Reading an antibody interface on a DUF5659 domain, one substitution at a time

The target is a DUF5659 domain-containing protein, a small domain of unknown function. The binder is an antibody Fv, a VH paired with a VL. Nothing here has been tested at the bench: the structures and all effects on binding are model predictions.

Target sequence: MNNKESKVIVTDKTQLIYLTSKGIKPNDVNRVGNQVQVTYNYDEYFKKANLDFMTDSQFKDYRMAEKTVEQLLRTTI

Starting design: VH: QVQLVQSGAEVKKPGASVKVSCKASGYTSNFYFMHWVRQAPGQGLEWIGEFLILTPLANYNEKFKSKATMTVDTSTNTAYMELSSLRSEDTAVYYCASENLDYSSGALDYWGQGTLVTVSS VL: DIQMTQSPSSLSASVGDRVTITCSASSSISYVYWYQQKPGKAPKLLIYDTSKLASGVPSRFSGSGSGTDYTFTISSLQPEDIATYYCQQLYGNYLTFGQGTKVEIK

Predicted complex (target, then binder):
Amino acid sequence: MNNKESKVIVTDKTQLIYLTSKGIKPNDVNRVGNQVQVTYNYDEYFKKANLDFMTDSQFKDYRMAEKTVEQLLRTTI
Amino acid sequence: QVQLVQSGAEVKKPGASVKVSCKASGYTSNFYFMHWVRQAPGQGLEWIGEFLILTPLANYNEKFKSKATMTVDTSTNTAYMELSSLRSEDTAVYYCASENLDYSSGALDYWGQGTLVTVSS
Amino acid sequence: DIQMTQSPSSLSASVGDRVTITCSASSSISYVYWYQQKPGKAPKLLIYDTSKLASGVPSRFSGSGSGTDYTFTISSLQPEDIATYYCQQLYGNYLTFGQGTKVEIK
């Protein structure tokens, strides 16, 4: 059975920081309009780290709080 | 408040290398771009490249790909740019400038004070 | 890559005059950024996202435009506005400055 290489784009700040903390190495960074896109190989290391990120409710709650604070800072200053 | 503090002026001979530093403070994460920009005496601004501190991946102006190397030491929050094979036309003020991705995209929000690199025989 | 052409390259105007600087892109872009640079100093961001004032920037500065043609205006020139002004774009992975416009008081 041939393994199929694929790539995934990550744009979420918290997810990018998490993947970096786990030593997952990205391929490149690109800009599409105003969005910064970081590309990773969709390998077993990425899948494991990403699954752990997606299932951890603390990261989910933190991410919601972070976006609320960022919005407040933009609107109050 | 974000501040960018650069290393002091350098005088070099043609063919030498120089490494300019830029210490960032006031960022709460590594999710920002550091840019390097040069300005030759009496001339305009010229973009050298950008470096996403978090990853750390770089995009260079094609003109500078063989001249400049950007790196970062995240333990000290210090970005570096090394210029190799210096020539007299590399004499310029070199600025670091940061792009805060939390508030804007594409804007160089904060600038270092500049580092004069003089290349003379 | 996208080139940015500023016009004029220099100008001289009186205190209180309206000053207009234009910046033309070689192909369509989304946003332009404007910087002020005084002699011996680093550039300072004035306008971001084409028309938005950066924090602490006086309201006499403004920006507008779309596509390839962008405009920066000082509604009433002040003595402290003597500087060189640069437009900038960032599209794809490439950042370009205009060549600059030197503004003087006559």

Residues are numbered sequentially along each chain, not by an antibody numbering scheme.

The starting design sits across a helix, a neighbouring strand and the loops beside them. VH does most of the work. Its F31 and L54 lie against the helix, F31 on the target's K13 and L16, L54 on L16, I17 and T20. VH L57 covers the target's P26, N27, D28 and V29, and VH T55 touches P26 and V38. VH F33 rests on the target's R31 and V36, and VH L101 also meets V36. Charge matters too: VH E50 and E99 both form salt bridges with the target's R31, and VH D102 forms one with K13. VH S105 sits by the target's N34, hydrogen-bonded to its backbone. From VL, Y31 packs against the target's N34, L90 against R31, and N93 hydrogen-bonds to N30 and to the backbone of R31.

The first variant pairs VH L57F with VL G92L. VH L57 covers the target's P26 to V29, while VL G92 only grazes R31. Together the substitutions are predicted to be damaging, so the starting design remains the best design so far. F57 keeps all of the leucine's contacts and L92 still only grazes R31, but VH F33 loses V36 and VH S105 loses its hydrogen bond to N34. Those losses may explain the drop, though the pair cannot say which substitution causes them.

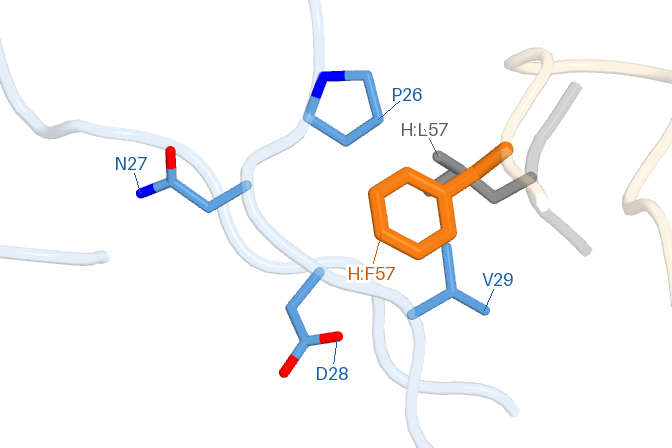
VH L57F, with the old side chain in gray, the new one in orange and the target's P26, N27, D28 and V29 in blue. Only one of the repeated predictions is pictured each time, with dashes for its possible hydrogen bonds; the text follows the consensus of the predictions, so the two can differ.

The next variant is VH F33W. F33 packs on the target's R31 and V36. Computed binding goes down sharply, and the substitution is dropped. The model finds no placement it trusts for W33. Tryptophan is larger than phenylalanine, so a lack of room is a reasonable guess.

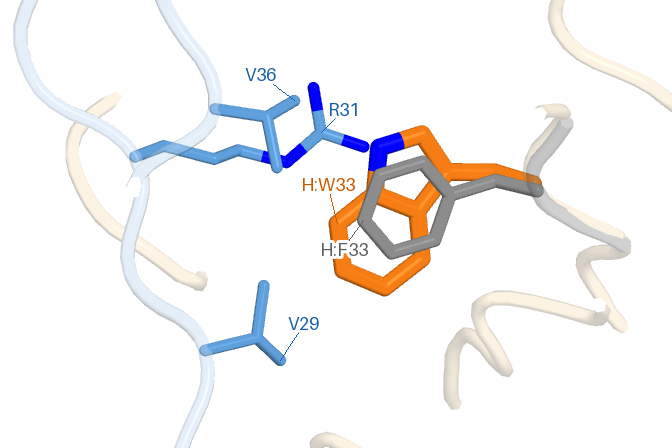
VH F33W beside the target's V29, R31 and V36.

Now take VH F31Y. F31 lies on the target's K13 and L16. This variant is predicted to bind more tightly, and it becomes the best design so far. Y31 touches the same two residues, so the contact list does not explain the gain. The one chemical difference is a hydroxyl on the ring, which may suit a site that is part lysine, part leucine.

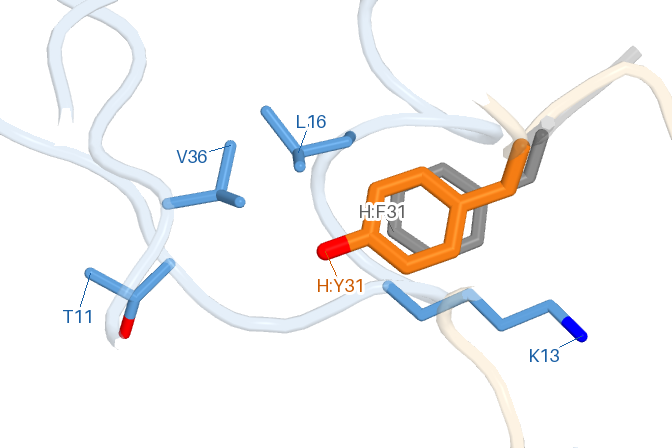
VH F31Y beside the target's T11, K13, L16 and V36.

Two substitutions come together again: VH N59L and VL Y31T. VH N59 hydrogen-bonds to the backbone of the target's V29, and VL Y31 packs on N34. The pair is predicted to bind more weakly, so neither is kept. L59 packs on V29 but cannot replace the hydrogen bond, and VL T31 holds no lasting contact with the target. Either loss could be responsible.

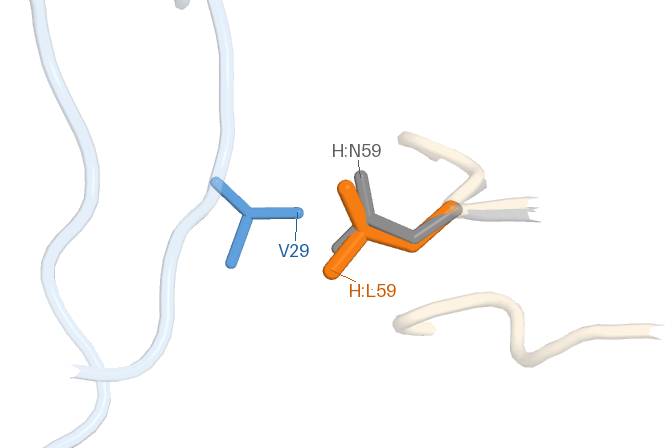
VH N59L beside the target's V29.

Another pair sits at adjacent positions in CDR-H3: VH S105P and G106K. In the current best, S105 hydrogen-bonds to the target's R31 and packs on N34, while G106 only brushes R31. Computed binding goes up, and both substitutions are carried forward. P105 now only skims N34, but the side chain of K106 hydrogen-bonds to the backbone of G33 and packs on N34. VL Y31 loses its contact with N34. The long lysine probably makes up for what the serine gave, although the two changes are not separated.

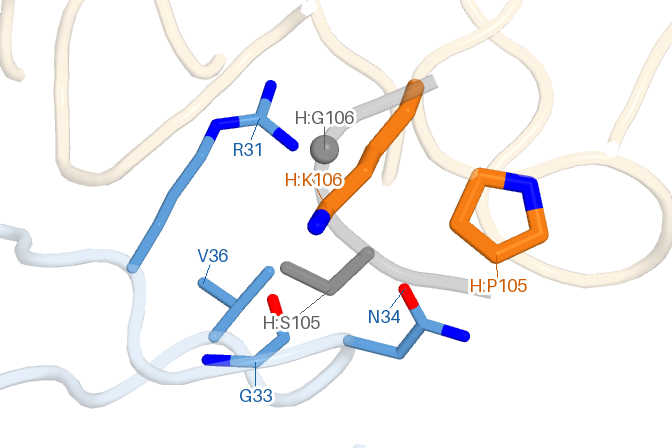
VH S105P and G106K beside the target's R31, G33, N34 and V36.

VH N59D returns to the residue that hydrogen-bonds to the backbone of the target's V29. The substitution is predicted to be severely damaging, and N59 stays. The model gives no trustworthy position for D59. Aspartate is almost the same size as asparagine, so its negative charge is the likelier problem.

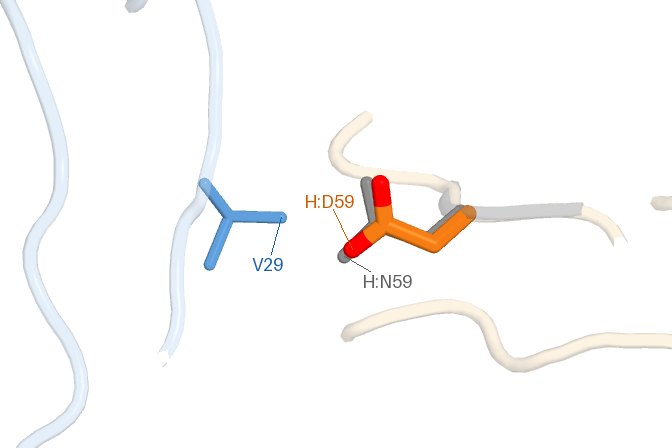
VH N59D, laid onto the earlier design's pose, beside the target's V29.

In CDR-H1, VH S29F replaces a small serine that lies near the target's K13 and I17 without firmly touching either. Predicted binding is much weaker, and the serine is retained. F29 finds no stable partner on the target, and VH K106 loses its hydrogen bond to G33. The ring is probably too bulky for this edge of the interface.

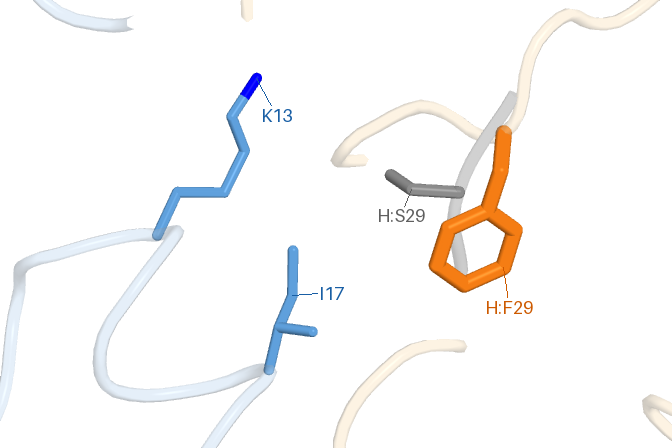
VH S29F beside the target's K13 and I17.

VH F33L revisits the ring on the target's R31 and V36, this time with a smaller side chain. It is predicted to be strongly damaging, so F33 stays. L33 only grazes R31 and V36. The hydrogen bonds from VH N59 to V29 and from VH K106 to G33 disappear, while VH D102 gains packing on K13 and VL N93 on N30. Leucine is likely too small, and lacks the flat aromatic face, to fill the phenylalanine's place.

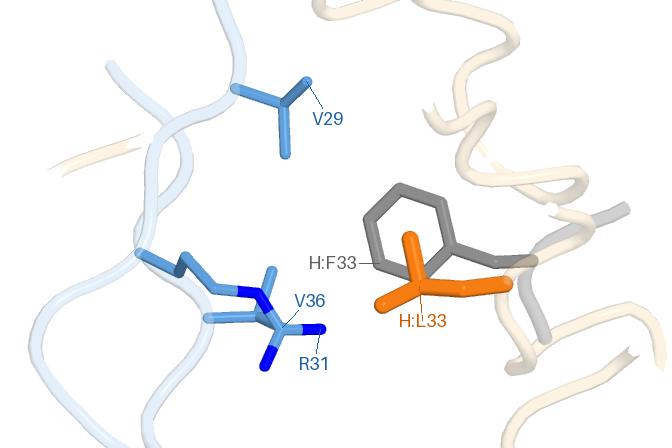
VH F33L beside the target's V29, R31 and V36.

VH Y31L swaps out the tyrosine packed on the target's K13. Computed binding goes down by a large margin, and Y31 is kept. L31 still packs on K13. VH L101 gains a backbone hydrogen bond to K13 but leaves V36, VH K106 loses G33, and VL S30 and Y91 pick up contacts with N34 and G33. Leucine has neither the ring nor the hydroxyl, which may be what this position misses.

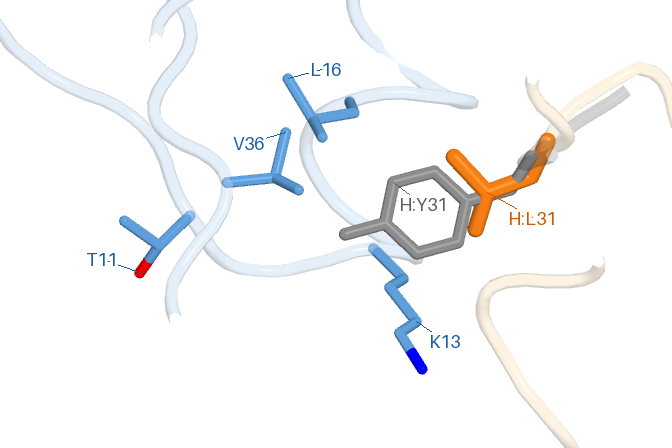
VH Y31L beside the target's T11, K13, L16 and V36.

VH Y31K puts a lysine at the same position, again in place of the ring on the target's K13. This variant is predicted to bind far more weakly and is set aside. K31 has no reliable modelled position. Two positive charges brought close together should repel, which is the plainest explanation.

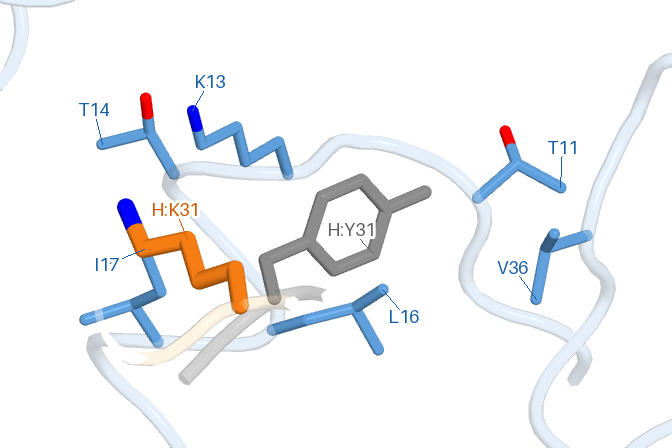
VH Y31K, laid onto the earlier design's pose, beside the target's T11, K13, T14, L16, I17 and V36.

VH P56E changes a CDR-H2 residue that has no lasting contact with the target. The substitution is predicted to be advantageous, giving a new best design so far. E56 does not touch the target either. Elsewhere, VH D102 adds packing on K13 while VH T55 loses V38. These contacts do not account for the gain.

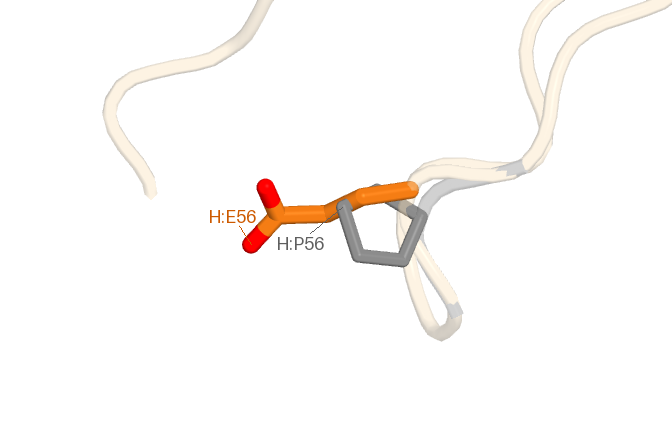
VH P56E, where no target residue is close enough to be drawn.

VH F33W is now tried again, on the updated design, where F33 still packs on the target's R31 and V36. It is once more predicted to be highly damaging, and F33 remains. The model again cannot place W33 with confidence. The new background does not rescue it, which fits the idea that the space is limited.

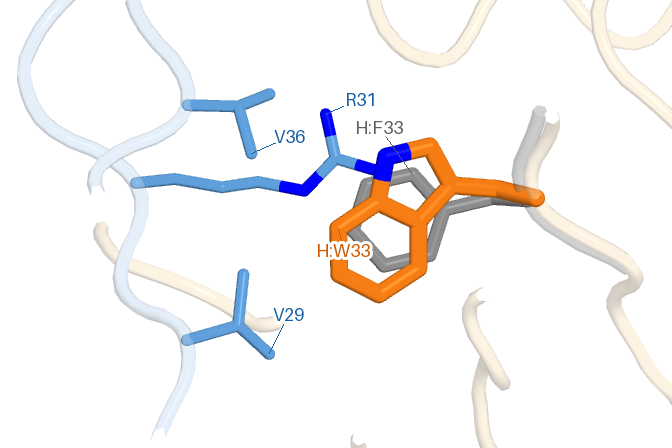
VH F33W, laid onto the earlier design's pose, beside the target's V29, R31 and V36.

VH K106H alters the lysine whose side chain hydrogen-bonds to the backbone of the target's G33. It is predicted to be tolerated, with binding essentially unchanged, and the best design so far keeps its lysine. H106 makes the same hydrogen bond. VH T55 regains V38 and P105 packs on N34, while VH Y31 loses L16. Keeping the bond to G33 probably explains the even result.

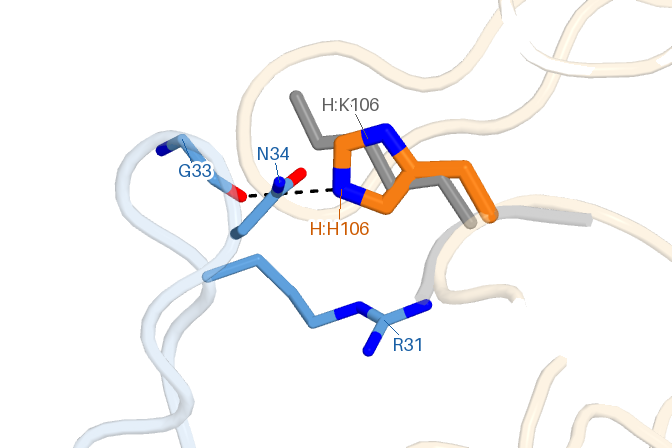
VH K106H beside the target's R31, G33 and N34.

On the light chain, VL L90I reshapes a side chain that packs on the target's R31. Computed binding stays about level, and L90 is retained. I90 packs on R31 just as before. The two residues are similar in size and greasiness, so little change is unsurprising.

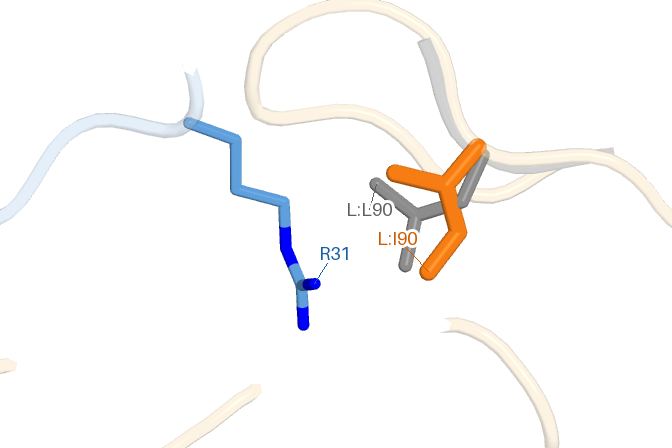
VL L90I, with the old binder laid onto the new pose, beside the target's R31.

VH E50Y removes an acid that forms a salt bridge with the target's R31. The variant is predicted to bind far more weakly, and E50 stays. Y50 packs on R31, and VH F33 and T55 gain contacts with V29 and V38. Those additions apparently do not repay the loss of a negative charge facing the arginine.

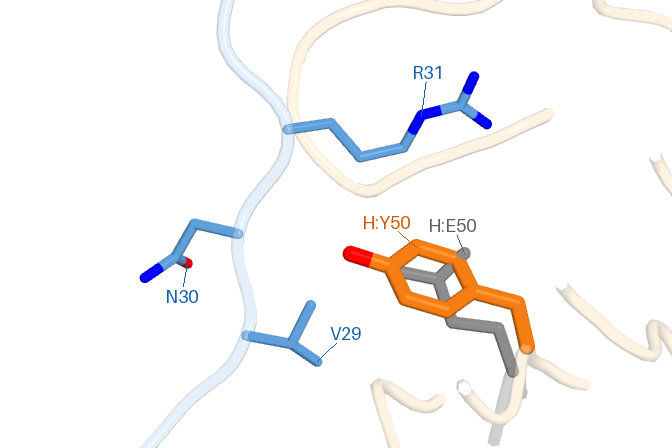
VH E50Y beside the target's V29, N30 and R31.

The next variant joins VH L57S and D102Y. L57 covers the target's P26 to V29, and D102 both packs on K13 and forms a salt bridge with it. The pair is predicted to be heavily damaging and is not kept. S57 holds only V29, and Y102 turns to the target's E70, leaving K13 without its salt bridge. VH Y31 loses L16, T55 loses P26 and N59 loses its hydrogen bond to V29. Lost greasy cover and lost charge pairing may both contribute, in unknown shares.

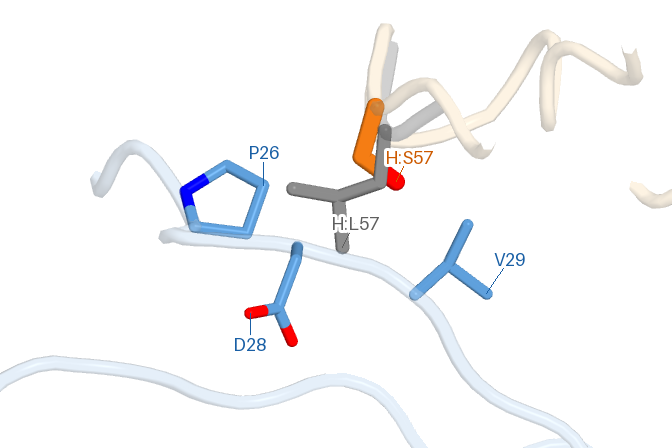
VH L57S, with the old binder laid onto the new pose, beside the target's P26, D28 and V29.

VH S29R comes together with VL G92L. S29 lies loosely near the target's K13 and I17, and VL G92 near R31. Predicted binding drops steeply, and the best design so far stands. R29 packs on I17, L92 still only grazes R31, and the whole binder shifts on the target. A positive charge brought near K13 may be unwelcome, but the pair leaves the blame unassigned.

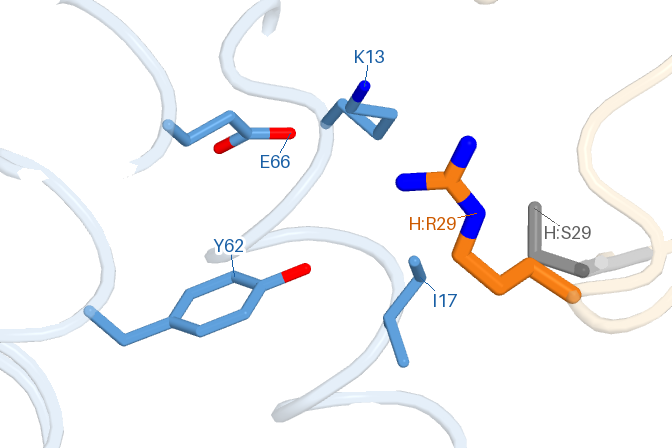
VH S29R, with the old binder laid onto the new pose, beside the target's K13, I17, Y62 and E66.

That was the last variant. The overall best design carries VH F31Y, P56E, S105P and G106K, with VL unchanged, and is predicted to bind far more tightly than the starting design.

Final design: VH: QVQLVQSGAEVKKPGASVKVSCKASGYTSNYYFMHWVRQAPGQGLEWIGEFLILTELANYNEKFKSKATMTVDTSTNTAYMELSSLRSEDTAVYYCASENLDYSPKALDYWGQGTLVTVSS VL: DIQMTQSPSSLSASVGDRVTITCSASSSISYVYWYQQKPGKAPKLLIYDTSKLASGVPSRFSGSGSGTDYTFTISSLQPEDIATYYCQQLYGNYLTFGQGTKVEIK

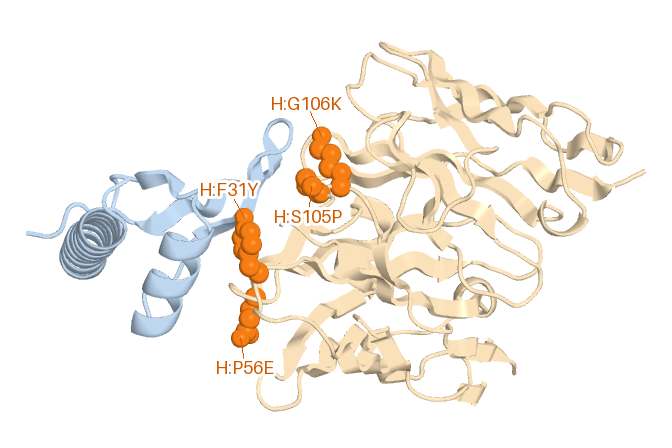
The whole final complex, with the target in pale blue, the binder in pale orange and the side chains that differ from the start as orange spheres.

What does this target want from a binder? The predictions favor a snug, mostly VH surface with charges in the right places. At VH 31, over the target's K13 and L16, they favor tyrosine over phenylalanine, leucine and lysine. At VH 33, against R31 and V36, they favor phenylalanine: tryptophan and leucine both fail. VH 50 should keep its acid for the target's R31, and VH 59 its uncharged asparagine for the backbone of V29.

Some lessons are less certain. VH L57 and D102 have good contacts, but their replacements were tried only in pairs. A side chain at VH 106 that reaches the backbone of G33 looks useful, and lysine and histidine serve about equally; the part played by P105 is unknown. VL 90 accepts leucine or isoleucine. VL G92L appears only in failing pairs, so it remains unjudged. VH P56E helps for reasons the contacts do not show.

The predictions advise against bulk at VH 29, where phenylalanine fails alone and arginine fails in a pair. They also advise against placing positive charge beside the target's K13, or giving up the acid that faces its R31.